# Antibody substitutions against a peptidoglycan binding domain

The target is a peptidoglycan binding domain-containing protein from Actinomycetes.

Target sequence: MERVAGDTAAPAPRPSATAPATSAPSAPARVPAEEGFLREGDSGPEVAELQERLLRIPDVYRSGAPDGRYDATLSAAVARFQLWYGVRGDETGVYGDDTRFALESRTGRPEG

Starting antibody Fv, numbered sequentially along each chain: VH: QVQLVQSGAEVKKPGSSVKVSCKASGYTFTDYFISWVRQAPGQGLEYLGYILPYDDHTNYNDKFKGRVTITADKSTSTAYMELSSLRSEDTAVYYCARISFDYDYDDGYVWGQGTMVTVSS VL: DVVMTQSPLSLPVTLGQPASISCRSSQSPVSKYLKNLLYWFQQRPGQSPRRLIYKISERDSGVPDRFSGSGSGTDFTLKISRVEAEDVGVYYCMQLYQLPPTFGQGTKLEIK

Predicted starting complex, target first:
Amino acid sequence: MERVAGDTAAPAPRPSATAPATSAPSAPARVPAEEGFLREGDSGPEVAELQERLLRIPDVYRSGAPDGRYDATLSAAVARFQLWYGVRGDETGVYGDDTRFALESRTGRPEG
Amino acid sequence: QVQLVQSGAEVKKPGSSVKVSCKASGYTFTDYFISWVRQAPGQGLEYLGYILPYDDHTNYNDKFKGRVTITADKSTSTAYMELSSLRSEDTAVYYCARISFDYDYDDGYVWGQGTMVTVSS
Amino acid sequence: DVVMTQSPLSLPVTLGQPASISCRSSQSPVSKYLKNLLYWFQQRPGQSPRRLIYKISERDSGVPDRFSGSGSGTDFTLKISRVEAEDVGVYYCMQLYQLPPTFGQGTKLEIK
């Protein structure tokens, strides 16, 4: 009677835009993915793309890897990019519209 | 080993320009920022600006009101700082430095030997 | 601009005795991801500056362990546990968490 969810692991996790209802956890159960910004605590393929782009900019994210996890190291790398490239429209350490525009402009179109 | 070798001392008249070179060796030139700092006789250190040779991104200290231009030549691994409309107050030793913003790698912080620029009539 | 204020500006020390140099910034870093971008440099007479400390407290390669850095917020300290003759020179703090980068005025260390 042991139910084993031994299903094949899904491809790299994608953040769900339709995350389940917020009835379970007690903490602030916001749905940050609807804002389109990426920040510490987020995960998924958009975070991996950010990491891949930052790795192309010299001397910003040398210790990084495109593991799809927005941790404190990535937050610091985003903050350093914003500082050195004069990005002022987003919260420091948060990958918002101004930071995305600046980074995509310097790293070109998506690989694909 | 990493080295930054600067051009030699210069004596200039007020109103002219000076261009100091900084030739880099021992590392991948496009991978690091080069900053420029000056030191007037008996005085402290003052930031002028920096360049990332990878994409020619520059930043300048607004104190100099656009008199500073920093460039890089990837083919010779050489950075340049040009200061225009020279005044006697610009008399200083000018340094280039390779800086590292990502401290997870121990790449150091390397200074050139300095270039004395003297502005006098 | 962030003003870095060093104290003392002149520091005569007896060989073998400790030395302590204070650096205070006029503004705290606005982001926790940038707060550790505080460096110390040594400039021996007639030489280019040399980095001693990065990230507030990390010794650069080849820096003797008698040098240590500490601090947080707006207040930072460089200590030399036992001053040697080769330590004569001017010491500068530098902040790199806000553009333009700024240096303290320097502290001239001399042997009594």

Every structure and outcome here is computed, and none comes from measurement.

## The light-chain loops and their heavy-chain neighbors

What happens with heavy-chain F33Y and light-chain L34R? Computed binding goes down sharply. Heavy-chain F33 lay against target W84, and light-chain L34 against target A79, R80, L83 and T92. The candidate cannot be placed reliably. Arginine may suit that partly nonpolar, partly positive patch poorly, but either substitution could be responsible.

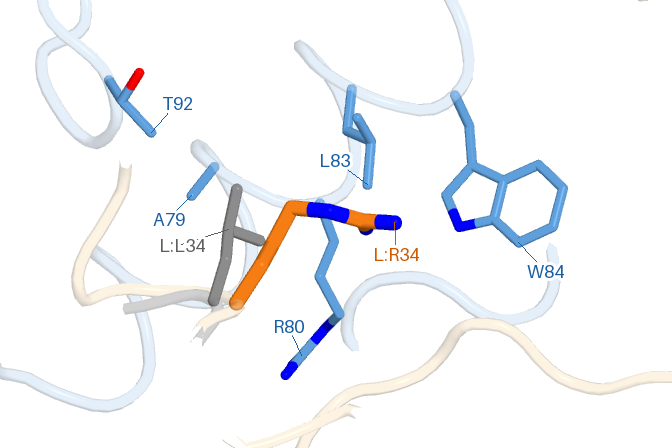
Light-chain L34R overlaid on the earlier pose, with the old side chain gray, the new one orange, and target A79, R80, L83, W84 and T92 blue. The close-ups each come from a single predicted structure, whose polar contacts are dashed; the discussion ignores those that don't recur across predictions.

How does light-chain S31T/Y33F fare? Predicted binding is unchanged, though the antibody sits differently. S31 touched target T92, while Y33 hydrogen-bonded to target E40 and rested on S75, A76 and G93. T31 finds no lasting partner and F33 only grazes target S105, so the contacts do not explain the tolerance.

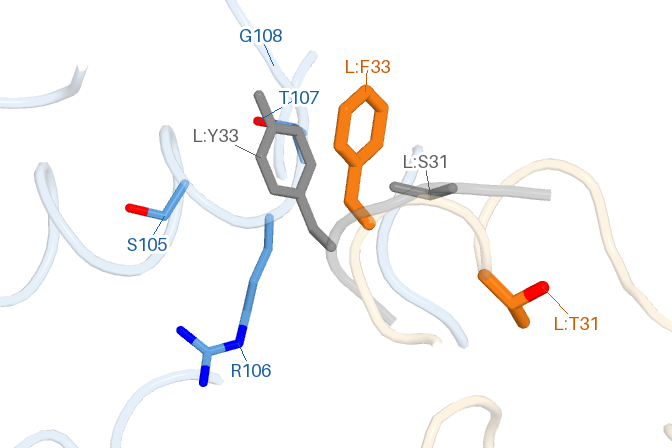
Light-chain S31T/Y33F in the new pose, near target S105, R106, T107 and G108.

What about light-chain Y33M alone? This is a poorer predicted binder. The antibody docks differently, with methionine against target S105 and R106 and the bond to E40 gone. Since phenylalanine was tolerated, the ring may matter more than the hydroxyl.

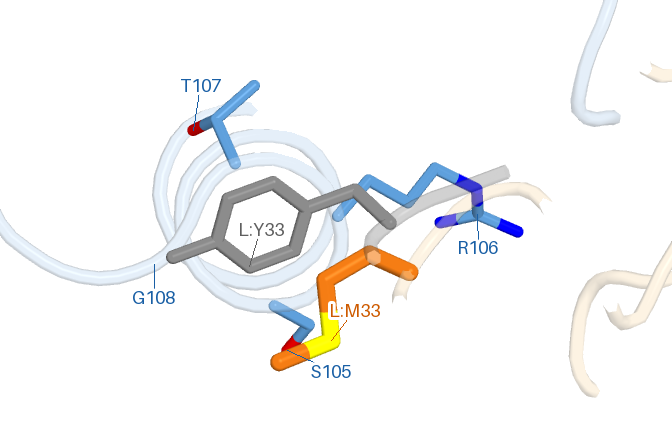
Light-chain Y33M in the new pose, near target S105, R106, T107 and G108.

What does heavy-chain D31E/F101Y do? The pair is predicted to be tolerated. Position 31 stays peripheral. Y101 keeps the backbone hydrogen bond to target D59 and the contact with W84, and its packing on target R80 gives way to another backbone bond. Keeping both charge and ring probably limits the effect.

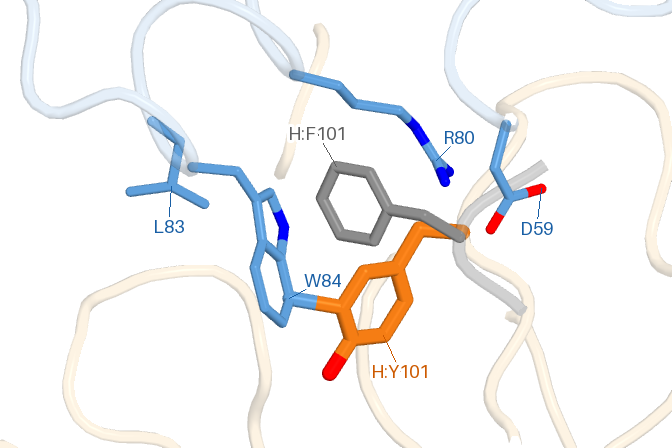
Heavy-chain F101Y with target D59, R80, L83 and W84.

And light-chain K32R/L96F? Computed binding holds level, in a different pose. K32 only brushed target E40, and arginine has no consistent contact. Phenylalanine meets target W84 as leucine did, suggesting that either nonpolar side chain serves.

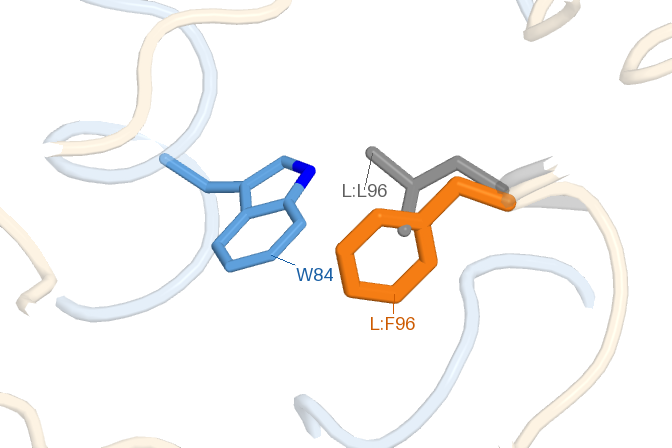
Light-chain L96F in the new pose, beside target W84.

Where do heavy-chain Y105Q and light-chain Y33K lead? Predicted binding is greatly reduced. Heavy-chain Y105 lay against target R62 and S63, and light-chain Y33 bonded to target E40. No dependable pose emerges, so it is only an inference that flexible polar side chains replace these rings poorly.

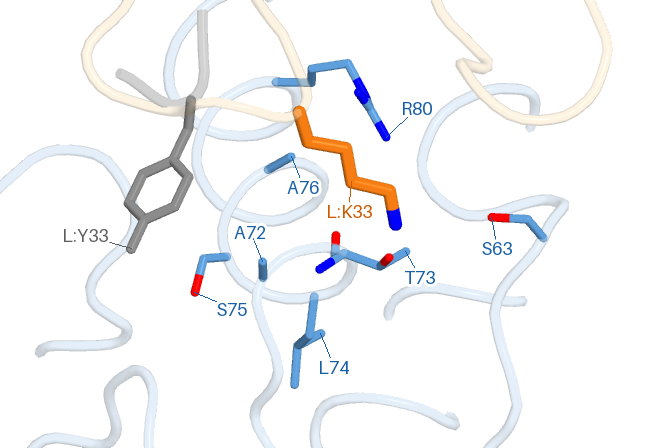
Light-chain Y33K overlaid on the earlier pose, near target residues including A72, S75, A76 and R80.

## Around target D59, R80 and W84

What follows from heavy-chain D55Y/S100R? Predicted binding stays about the same. In a shifted pose, position 55 trades its salt bridge to target R106 and hydrogen bond to Y85 for packing on I57, Y85 and R106, plus a bond to the R106 backbone. Position 100 turns a hydrogen bond with target D59 into a salt bridge but approaches the like-charged R62. Gains and losses may cancel, and the start remains the best design so far.

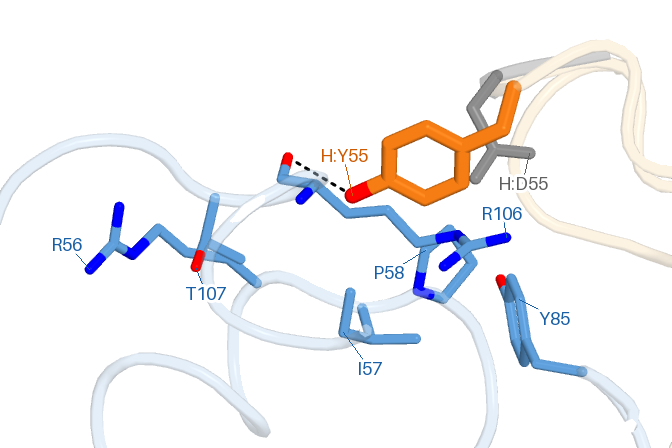
Heavy-chain D55Y with target residues including I57, Y85 and R106.

How about heavy-chain F101L by itself? Computed binding goes up, and the substitution is carried forward. Leucine keeps the backbone bond to target D59 and the packing on W84, and adds a backbone bond to R80 as the pose shifts. Tyrosine made that bond too without a gain, so leucine's smaller, more adaptable shape is the likelier reason.

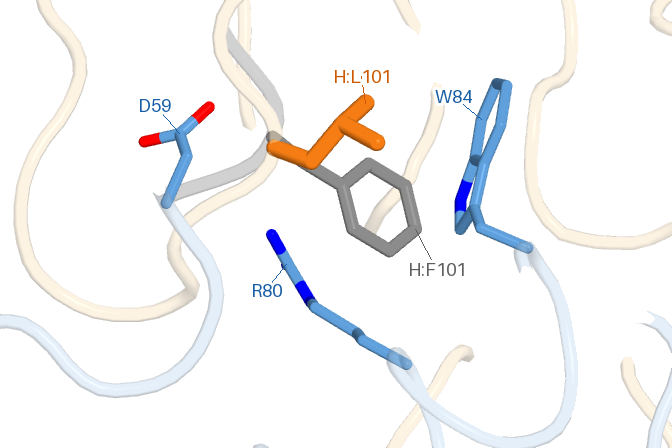
Heavy-chain F101L in the new pose, with target D59, R80 and W84.

What if heavy-chain Y105W and light-chain Y33I are added? Predicted binding is reduced. Tryptophan preserves the contacts with target R62 and S63. Isoleucine lies against target S75, A76, A79 and T92 but cannot bond to E40. Losing the light-chain tyrosine is a plausible cause, though it is not isolated.

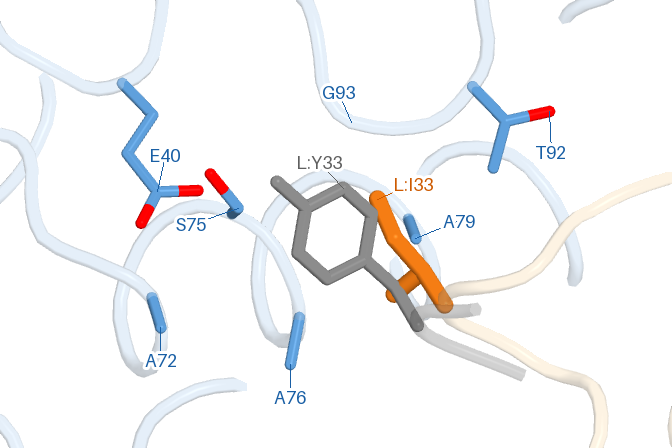
Light-chain Y33I with target residues including E40, S75, A76, A79 and T92.

What comes of heavy-chain Y103V with light-chain L99T? Together they are predicted to be tolerated, and are not kept. Valine gives up the tyrosine's contacts with target A76 and R80, while threonine retains target L83 but loses W84. A new salt bridge from heavy-chain D102 to target R80 may compensate.

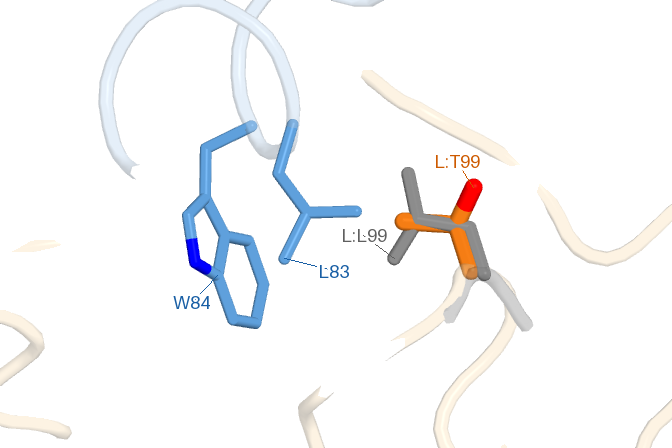
Light-chain L99T with target L83 and W84.

Which way do heavy-chain F33A and light-chain D60A move things? They give a better predicted binder, now the best design so far. Heavy-chain F33 had come to rest on target Y85. Alanine instead meets target W84, as heavy-chain L52 now does, although heavy-chain Y32 loses its contacts. Light-chain position 60 has no stable contact before or after, so extra room for W84 is a reasonable but unproven explanation.

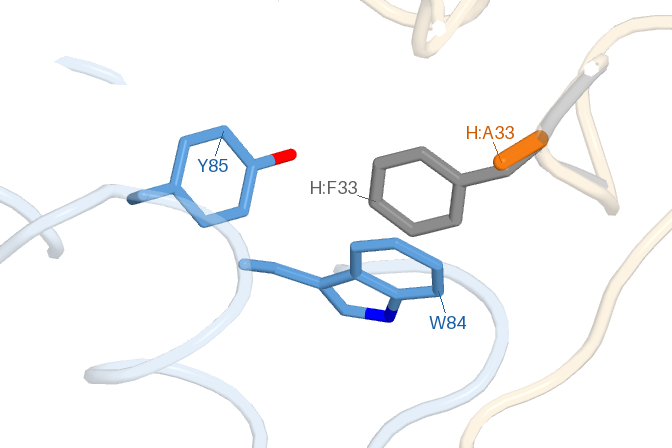
Heavy-chain F33A with target W84 and Y85.

## CDR-H3 and the surrounding loops

What is the effect of heavy-chain D31N/Y105F? Computed binding goes down steeply. The pose shifts: position 31 moves from skimming target P58 and D59 to lying on L83, and position 105 loses target R62. These modest chemical changes offer no clear reason for so large a loss.

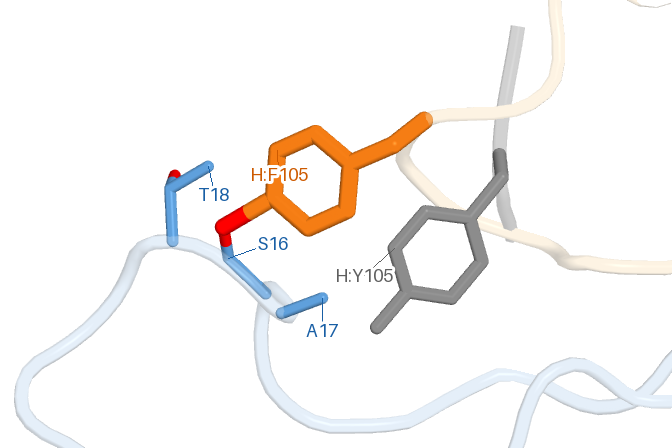
Heavy-chain Y105F in the new pose, near target S16, A17 and T18.

What if heavy-chain Y105F comes with light-chain L96A instead? Predicted binding is unchanged, and neither is kept. F105 stays against target R62, and position 96 still only grazes target L83. The tyrosine's hydroxyl therefore seems dispensable, which points to heavy-chain D31N, or its pairing, in the previous candidate.

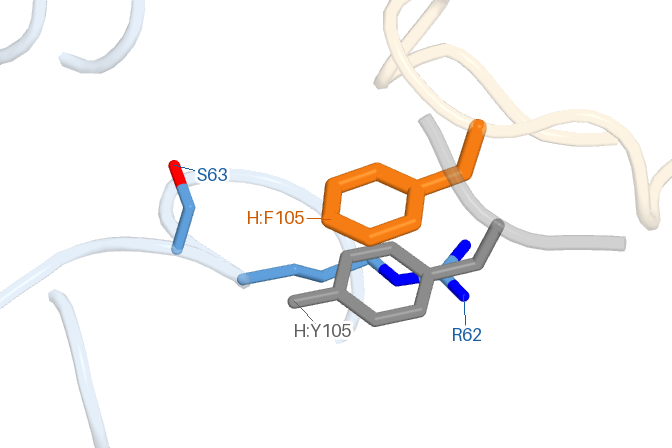
Heavy-chain Y105F with target R62 and S63.

How do heavy-chain D55N and light-chain Y33R perform? They are predicted to be severely damaging. In a shifted pose, asparagine keeps the hydrogen bond to target Y85 but loses the salt bridge to R106. Arginine pairs with target E40 and bonds to S75, evidently without making up the loss. The missing charge, the missing ring or both may be responsible.

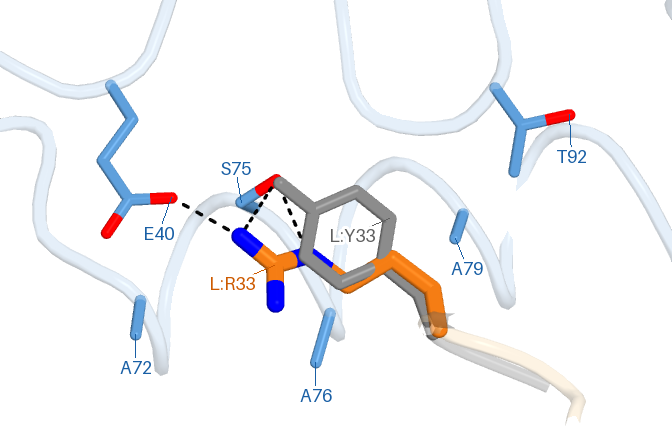
Light-chain Y33R in the new pose, with target residues including E40, S75, A76 and A79.

What about heavy-chain I99V with light-chain L96M? Predicted binding is improved, and both are carried forward. Valine stays on target W84, and methionine reaches that ring where leucine had only brushed L83. Heavy-chain Y32 and S100 also gain hydrogen bonds to target R62. A shorter side chain and a longer, flexible one may together fit the tryptophan more closely.

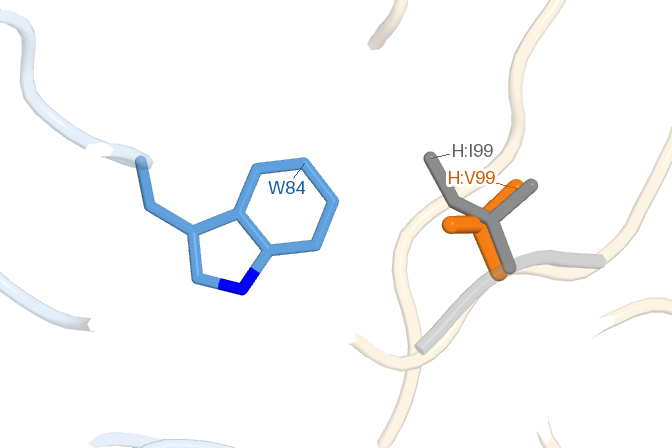
Heavy-chain I99V in the new pose, beside target W84.

What does heavy-chain D102N do alone? It makes a far poorer predicted binder. Aspartate lay against target R62 and R80 and formed a salt bridge with R80. Asparagine ends up bonded to the backbone of target G86 in a different pose. Because the two side chains are nearly the same size, the charge probably holds this loop in place.

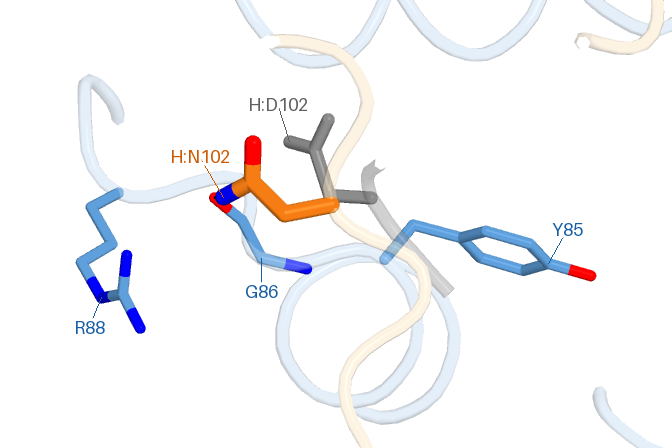
Heavy-chain D102N in the new pose, with target Y85, G86 and R88.

And heavy-chain A33F/N59E? Predicted binding is strongly reduced. Phenylalanine still touches target W84, but the pose shifts and heavy-chain L52 loses target W84 and Y85. Heavy-chain N59 had no regular partner, whereas glutamate sits against the like-charged target D59. Crowding and repulsion could both contribute.

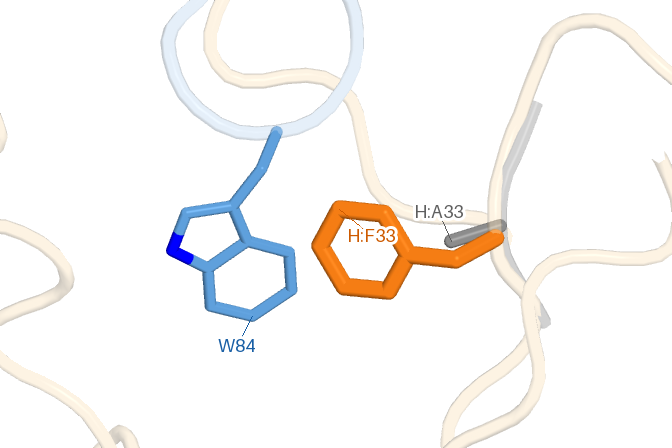
Heavy-chain A33F in the new pose, beside target W84.

## The whole interface

The best design overall carries heavy-chain F33A/I99V/F101L and light-chain D60A/L96M. It is a far better predicted binder than the start, with a confidently modelled interface.

Its sequence: VH: QVQLVQSGAEVKKPGSSVKVSCKASGYTFTDYAISWVRQAPGQGLEYLGYILPYDDHTNYNDKFKGRVTITADKSTSTAYMELSSLRSEDTAVYYCARVSLDYDYDDGYVWGQGTMVTVSS VL: DVVMTQSPLSLPVTLGQPASISCRSSQSPVSKYLKNLLYWFQQRPGQSPRRLIYKISERASGVPDRFSGSGSGTDFTLKISRVEAEDVGVYYCMQMYQLPPTFGQGTKLEIK

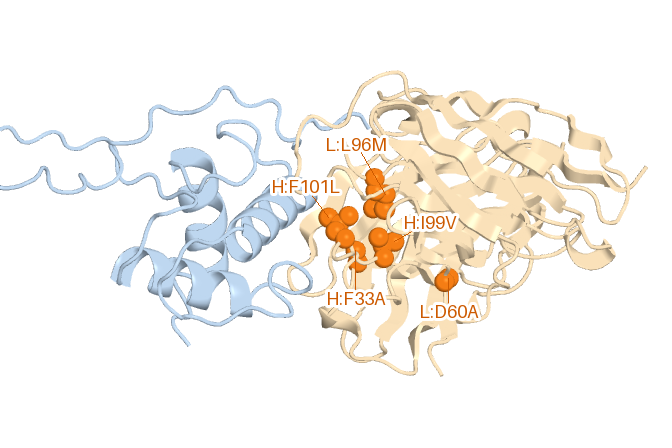
The final complex, with the target pale blue, the binder pale orange and the side chains that differ from the start as orange spheres.

The predictions favor enclosing target W84 with small or aliphatic side chains: heavy-chain A33, L52, V99 and L101, and light-chain M96. Heavy-chain Y50 and H57 bond to its backbone. Of the retained substitutions, only heavy-chain F101L shows its benefit in isolation.

They also favor acids facing the target's arginines: heavy-chain D102 with R80, D107 with R62, and D55 with R106. The evidence is clearest for D102, while position 55 accepts tyrosine in one pairing. Light-chain position 33 does best with an aromatic ring, and light-chain L34 supplies nonpolar contact with target A79 and L83.

The predictions argue against neutralizing heavy-chain D102 or removing the ring at light-chain 33. More tentatively, since these changes came in pairs, they disfavor bulk at heavy-chain 33, asparagine at heavy-chain 31, and charges that face their like on the target, as with light-chain R34 or heavy-chain E59.